User: An aspartate juts from a helix of the bacterial aminoacrylate peracid reductase RutC, in the site this nanobody is modelled against.

The target: MPKEYINPPGLSKSGYYTRILSITRPSKLIYIAGQVPSDENGKPVHVGDIRSQFIAVLDALTVQLQAAGATWDDVVFRRAYAVDVPAFVEHCVRDETFPAPWSREHPSPSTLIGVTALANPSFLIELEIAAVIGD

The starting nanobody: EVQLVESGGGLVQPGGSLTLSCAASGSSISNSYLAWYRQAPGKKRELVAGISRTGITLYMDSVKGRFTISRDNAKNSVYLQMNSLRAEDTAVYYCTALSIVTRGKGTKTYWGQGTLVTVSS

Modelled complex:
């Protein structure tokens, strides 16, 4: 399953995402619902702490990737919804100590959107992902 | 670098119980996703159970209700309690740690050498 990471010249670059990811001959497409920082009963965790909330979101996604037979290297798209985009960028994107599970060498395409609120006002961040596996 | 050493495997009768232990060294596992895999002769290695950094667990359907994964970050260890064992549970069991590598380097998976579990009359 060939993957091509393309950043066309003449467009700006970011270490957080690749502009184009082209995939040839995929075997399995995996879509994982957007995850919010909640416990097993759906209650918000780490209220007021976007860094810890995003870690909880990534932890839940790691479990679901593994349940689907995938890893973070198989992730081909990330979409993030944040209530406070500057805070998210400061604590979760530009902080080199943040334990992000993806490589900055070949990051997936990504969208980051500021929203007024998520399904619960205590959720500061939601992340949805798609993954692709070859045979 | 994380090194993982499994213990607690052995011969057990059907319906019996066994506890597998996995001791980690070299680095703390507190930020790692931990799992047990198994491989029976002539079969592919398969996920048995996993536990996230925050305690979210995952079990394959055939072991759900019989096996329990747990972690003890203070002892740098992960455990698999296996109850109601069946002949089809016979396999080499492997402990794993999926660790997030800082500075945007993604993840790395560490594997133990395995411990044999035999379920036989």
């Amino acid at each position: 399953m060939p993957k091509e990471y393309i950043n066309p010249p003449g467009l700006s670059k970011s270490g957080y995402y690749t502009r184009i990811l082209s995939i040839t001959r995929p075997s399995k497409l995996i879509y994982i619902a957007g995850q919010v920082p909640s416990d097993e009963n759906g209650k918000p965790v780490h209220v007021g702490d976007i860094r810890s909330q995003f870690i909880a979101v990534l932890d839940a996604l790691t479990v679901q990737l593994q349940a689907a037979g995938a890893t973070w290297d198989d992730v081909v798209f990330r979409r993030a919804y944040a209530v406070d985009v500057p805070a998210f960028v400061e604590h979760c994107v530009r902080d080199e100590t943040f334990p992000a599970p993806w490589s900055r060498e070949h990051p997936s395409p990504s969208t980051l959107i500021g929203v007024t609120a998520l399904a619960n006002p205590s959720f500061l961040i939601e992340l949805e992902i798609a993954a692709v596996i070859g045979d | 670098e994380v090194q993982l050493v499994e213990s607690g495997g052995g011969l057990v009768q059907p319906g019996g119980s066994l506890t597998l232990s996995c001791a980690a060294s070299g680095s703390s596992i507190s930020n790692s996703y931990l799992a047990w895999y198994r491989q029976a002769p002539g079969k592919k290695r398969e996920l048995v159970a996993g536990i996230s950094r925050t305690g979210i667990t995952l079990y394959m359907d055939s072991v759900k209700g019989r096996f329990t994964i747990s972690r003890d970050n203070a002892k740098n260890s992960v455990y698999l309690q296996m109850n109601s064992l069946r002949a089809e549970d016979t396999a080499v069991y492997y402990c794993t740690a999926l660790s997030i590598v800082t500075r945007g380097k993604g993840t790395k998976t560490y594997w133990g050498q395995g411990t044999l579990v035999t379920v036989s009359s």

How do they meet?

Model: That aspartate, target D59, faces the binder's CDR2. CDR1 and framework residues lie further along the helix, around target Q66, while CDR3 follows the loop containing target P99 and P101. All structures and effects here are computed predictions, untested by experiment. Edited residues are the binder's, and the partners they touch are the target's.

User: In CDR3, K105 grazes W102 and S103, and T107 rests on P101. Quick check on K105→G with T107→P: gain, loss, or wash?

Model: A predicted loss, with no reliable placement of the binder. Glycine loosens a backbone and proline restricts it, so either might reshape the loop.

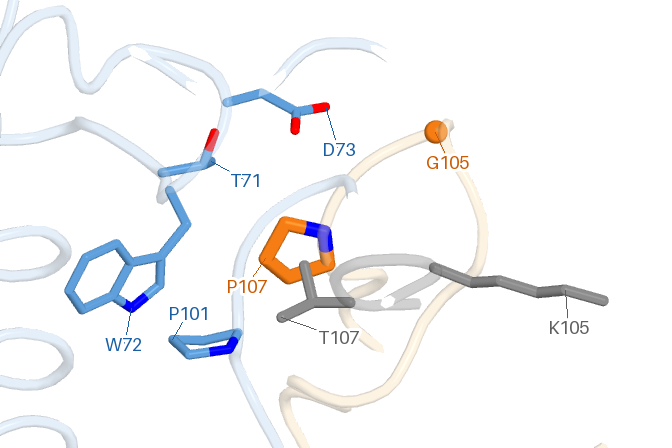
K105→G and T107→P near target W72 and P101, with old side chains gray, new ones orange and target residues blue. Here and below, any dashes link polar atoms that lie close in one sampled model; only those that persist from model to model count as bonds in the text.

User: R53 in CDR2 makes a salt bridge and a backbone hydrogen bond to D59. Does R53→L help or hurt?

Model: It is predicted to hurt. The pose becomes uncertain, perhaps because the starting interface depends on that charge pair.

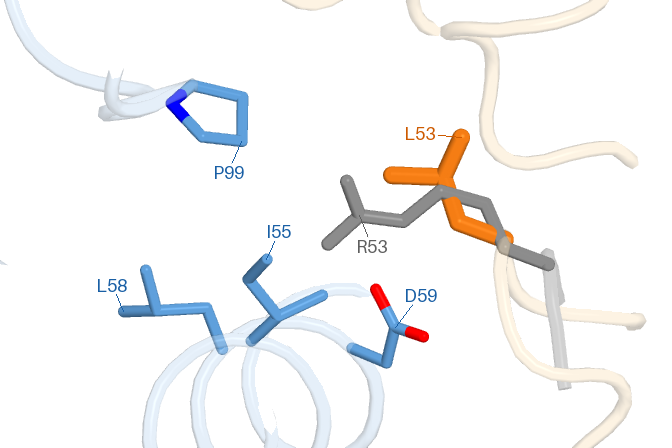
R53→L beside target I55 and D59.

User: Neighbouring S52 hydrogen-bonds to D59. Does the nanobody bind better with S52→H?

Model: No, predicted binding is worse. No dependable pose emerges; a ring may be too bulky where a small hydroxyl fits.

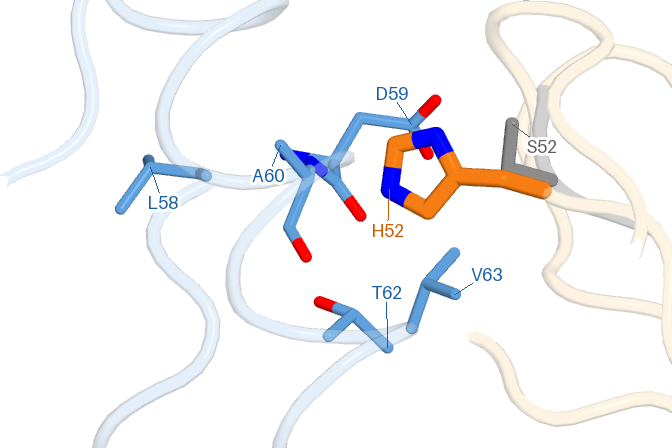
S52→H laid onto the earlier pose, near target D59 and V63.

User: V101 in CDR3 brushes A100. Does V101→L, with S52→N at the D59 contact, improve recognition?

Model: No, modelled recognition worsens, and the contacts are unclear. Asparagine may not match serine's hydrogen-bond geometry, but the two edits cannot be separated.

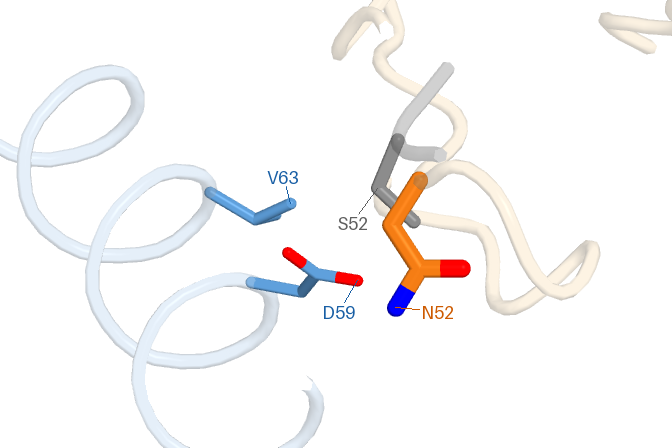
S52→N beside target D59 and V63.

User: R53→Y trades the D59 salt bridge for an aromatic ring. Gain, loss, or wash?

Model: A computed loss, without a trustworthy pose. As with leucine, this interface may miss the charge. The start remains the best design so far.

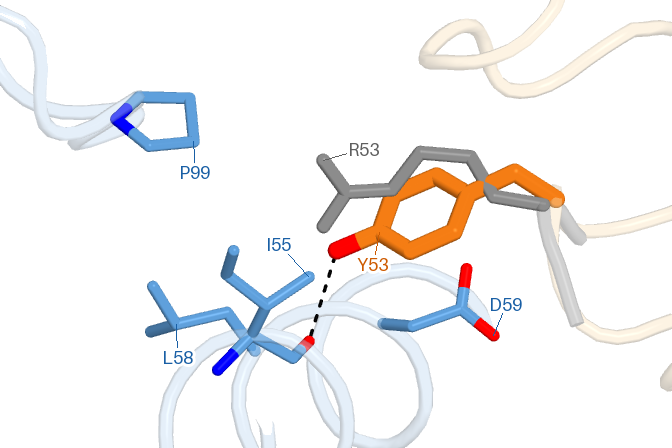
R53→Y near target I55, D59 and P99.

User: Y33 in CDR1 lies against T62, V63 and Q66. Does Y33→F help or hurt?

Model: It helps greatly in the prediction, and this mutant becomes the best design so far. F33 keeps the same partners, while binder L58 gains contact with V63 and binder R103 hydrogen-bonds to the E96 backbone. Dropping the hydroxyl plausibly avoids burying a polar group against a largely nonpolar patch.

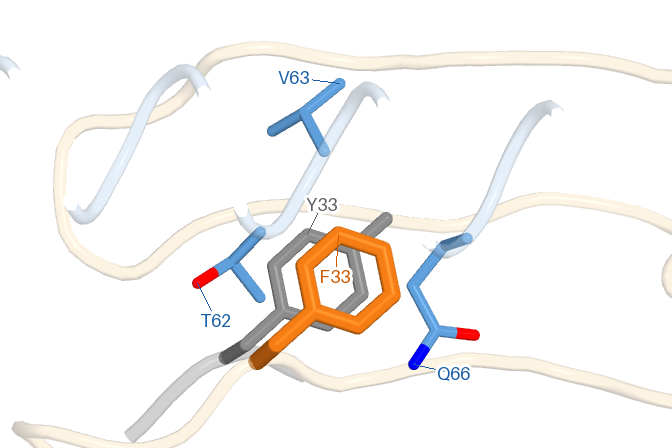
Y33→F against target T62, V63 and Q66.

User: Keeping F33, does it bind better with S52→K, replacing the serine bonded to D59?

Model: No, it is expected to bind far worse, and its placement is unresolved. Lysine could pair with aspartate in principle, but this position probably lacks room.

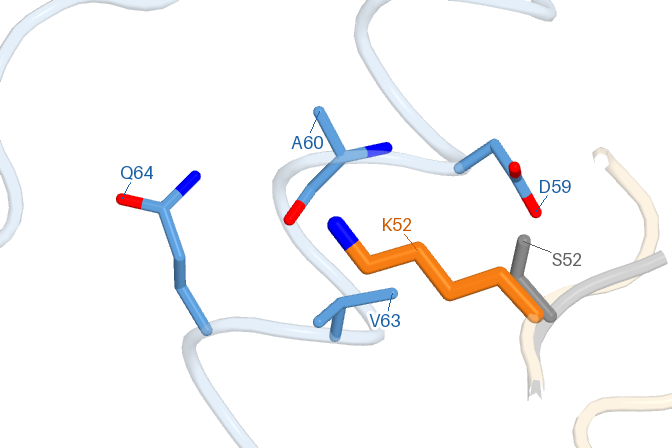
S52→K laid onto the earlier pose, near target D59, A60 and V63.

User: Binder G104 shares a backbone hydrogen bond with target R104. Does G104→R improve recognition, together with F33→Y on the helix?

Model: No, predicted recognition worsens. Y33 keeps the helix contacts, and the new arginine retains the backbone bond, adding bonds to S103 and E105, including an E105 salt bridge. However, binder R103 loses its E96 hydrogen bond and sits against the like-charged target R104. That repulsion or the restored hydroxyl may outweigh the additions.

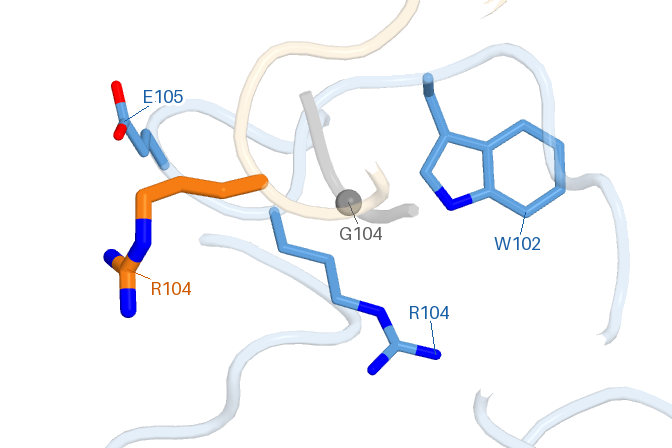
G104→R near target W102, R104 and E105.

User: G106 in CDR3 skims P101, W102 and S103. Is G106→Y a gain, loss, or wash?

Model: A large predicted loss, leaving no credible pose. The loop probably needs glycine's small size or backbone freedom here.

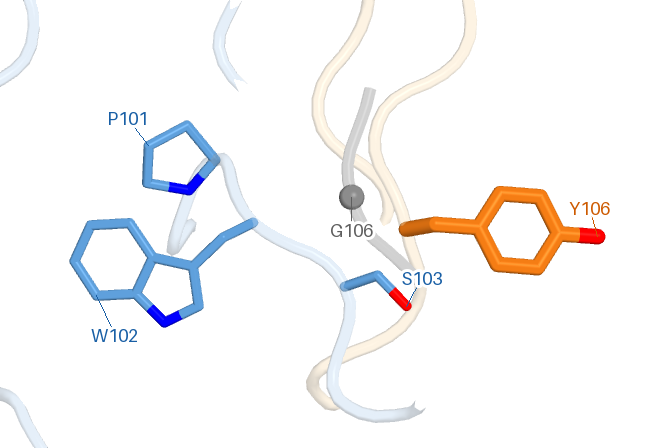
G106→Y beside target P101, W102 and S103.

User: K105 lightly touches W102, S103 and E105, and G106 skims the same loop. Do K105→R and G106→K help or hurt?

Model: They hurt badly in the model, and the arrangement is uncertain. Losing the glycine could explain it, though arginine may contribute.

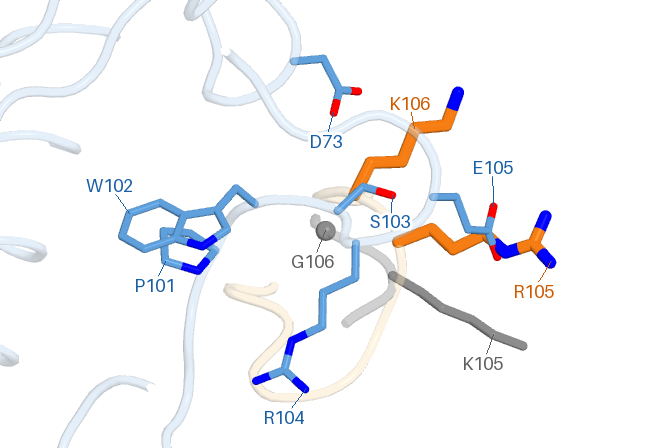
K105→R and G106→K laid onto the earlier pose, along target P101 to E105.

User: T107 now rests on W72 and P101, and F33 on T62, V63 and Q66. Is binding better with T107→M and F33→Y?

Model: No, computed binding is far worse, with no reliable contacts to inspect. Tyrosine is already disfavoured at 33, so methionine's share is unknown.

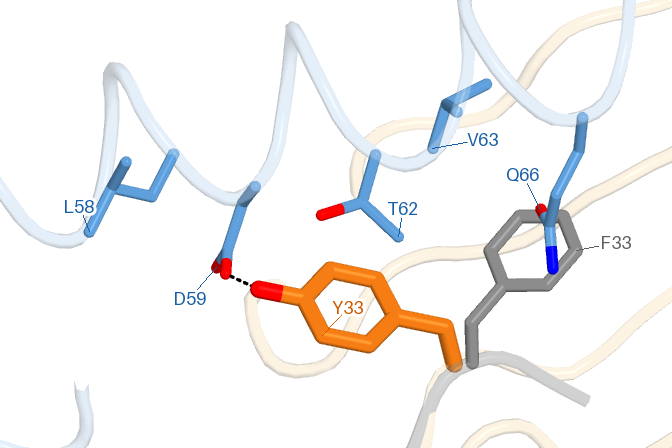
F33→Y near target T62, V63 and Q66.

User: In CDR3, I100 touches P99, while R103 contacts E96 and T97 and bonds to the E96 backbone. Do I100→F and R103→Y improve recognition?

Model: Yes, predicted recognition improves, and both carry forward. F100 reaches target L58, W72, P99 and P101. Y103 lies against E96 with a backbone-to-backbone hydrogen bond. Binder T102 gains T97 and P99, although binder L58 leaves V63. Phenylalanine seems to fill a hydrophobic hollow between helix and loop, but neither edit is tested alone.

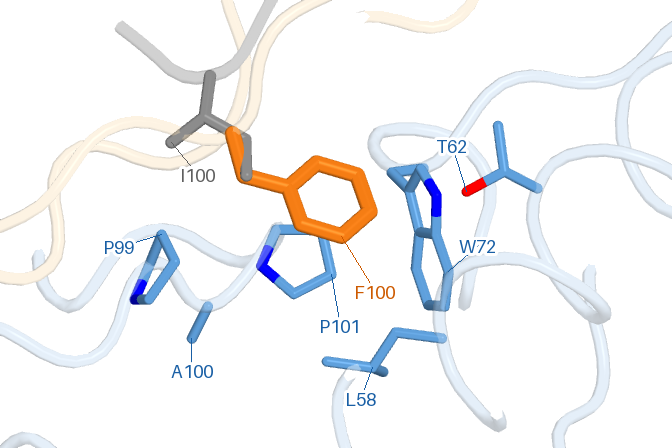
I100→F among target L58, W72, P99 and P101.

User: Here R53 leans on D59 and forms the salt bridge. Quick check on R53→L in this setting: gain, loss, or wash?

Model: A predicted gain, and it is kept. L53 lies against D59 and bonds to it through the backbone, and binder T54 adds a backbone bond too. The same edit hurts the starting design; perhaps better anchoring elsewhere now makes the charge dispensable.

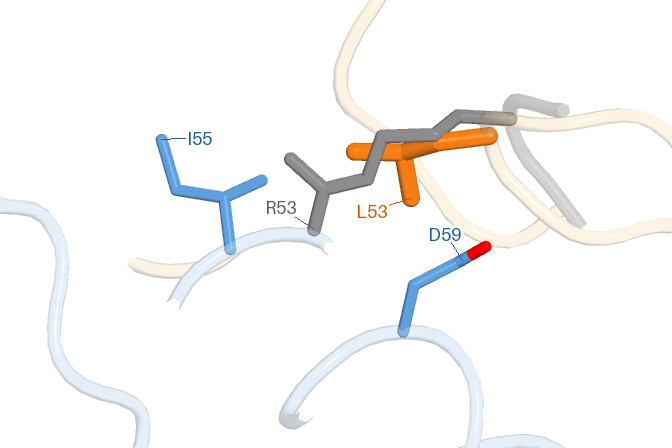
R53→L beside target I55 and D59.

User: V101 grazes P99 and A100, and Y103 holds E96. Do V101→I and Y103→V help or hurt?

Model: They are predicted to hurt severely. I101 only brushes A100, and V103 loses the backbone bond, hardly reaching E96. Binder G106 gains a backbone bond to W102, apparently too little compensation. Losing hold of E96 is a plausible cause, though either edit could be responsible.

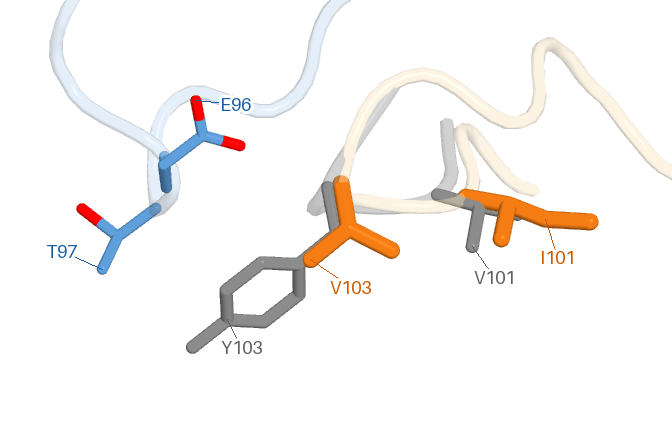
Y103→V and V101→I, with target E96 and T97.

User: T54 in CDR2 hydrogen-bonds to D59 through both backbone and side chain. Does it bind better with T54→N, plus V101→L beside P99 and A100?

Model: Yes, modelled binding is better, making this mutant the best design so far. N54 keeps both bonds and also nestles against D59, while binder I56 gains contact with A60. L101 only skims F98, P99 and A100. A snugger CDR2 may be the reason, but the credit cannot be divided.

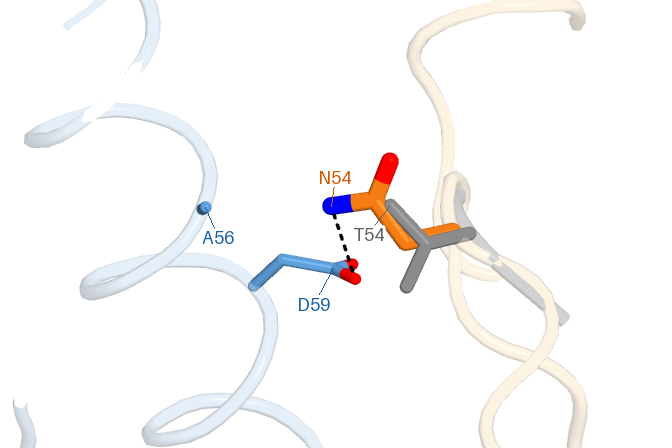
T54→N beside target A56 and D59.

User: K105 now brushes S103, and G106 skims A100 through S103. Do K105→H and G106→V improve recognition?

Model: No, predicted recognition worsens sharply, and the pose is unsettled. Branched valine may crowd the glycine's space; histidine's effect is not isolated.

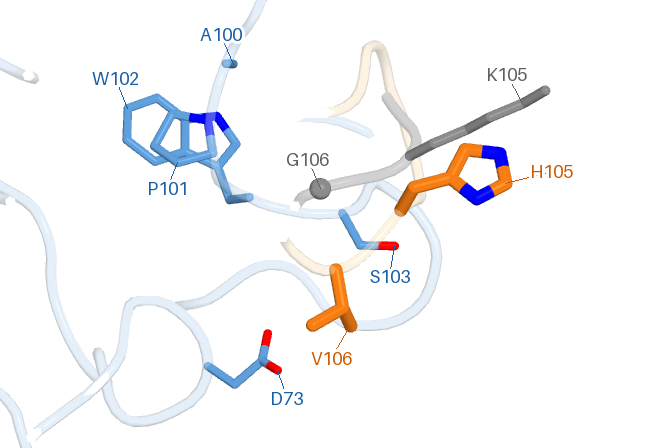
K105→H and G106→V laid onto the earlier pose, along target A100 to S103.

User: N54 grips D59, and G106 still lies along that loop. N54→Y with G106→S: gain, loss, or wash?

Model: A computed loss. Y54 spreads over I55, A56 and D59, keeping the backbone bond but not the side-chain one, and S106 merely grazes D73. Binder L53 loses its packing against D59. Binder L98 gains Q66, while F100 trades W72 and P99 for D59 and T62. This suggests CDR3 slides toward the helix, through either edit.

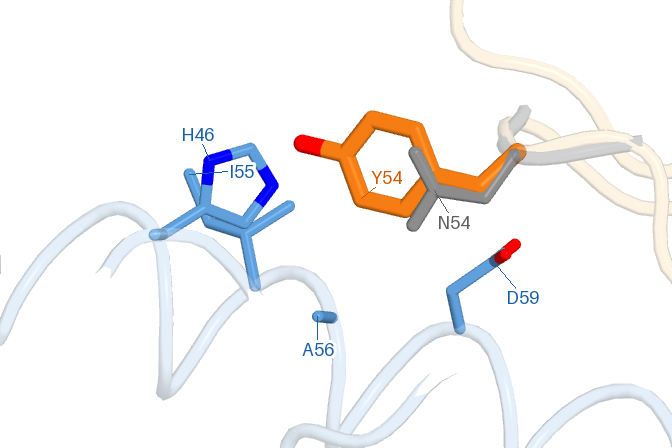
N54→Y near target I55, A56 and D59.

User: Which design is best overall?

Model: The mutant carrying Y33→F, R53→L, T54→N, I100→F, V101→L and R103→Y. It is predicted to be far better than the start, with a confidently modelled interface.

Its sequence: EVQLVESGGGLVQPGGSLTLSCAASGSSISNSFLAWYRQAPGKKRELVAGISLNGITLYMDSVKGRFTISRDNAKNSVYLQMNSLRAEDTAVYYCTALSFLTYGKGTKTYWGQGTLVTVSS

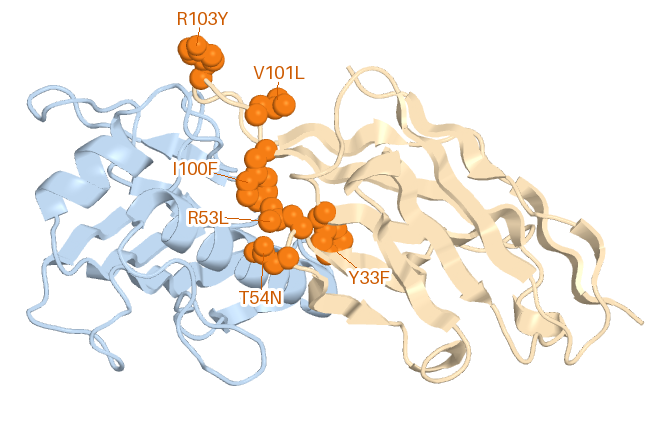
The final complex, with the target pale blue, the binder pale orange and side chains differing from the start as orange spheres.

User: What does this target want from a binder?

Model: The predictions favour hydrogen bonds around target D59, supplied by a small serine at binder 52, a compact polar residue at 54 and the CDR2 backbone. Leucine at 53 is favoured only after the interface improves elsewhere. Along the helix, phenylalanine at binder 33 suits T62, V63 and Q66, supported by binder Y37, I56 and L58.

In CDR3, the favoured combination puts an aromatic ring at 100 against W72 and the prolines, tyrosine at 103 against E96, and glycines at 104 and 106. The predictions argue against a hydroxyl on the ring at 33, larger residues at 52 and replacing G106, although only tyrosine is tested there alone. An added salt bridge is no guarantee of better predicted binding.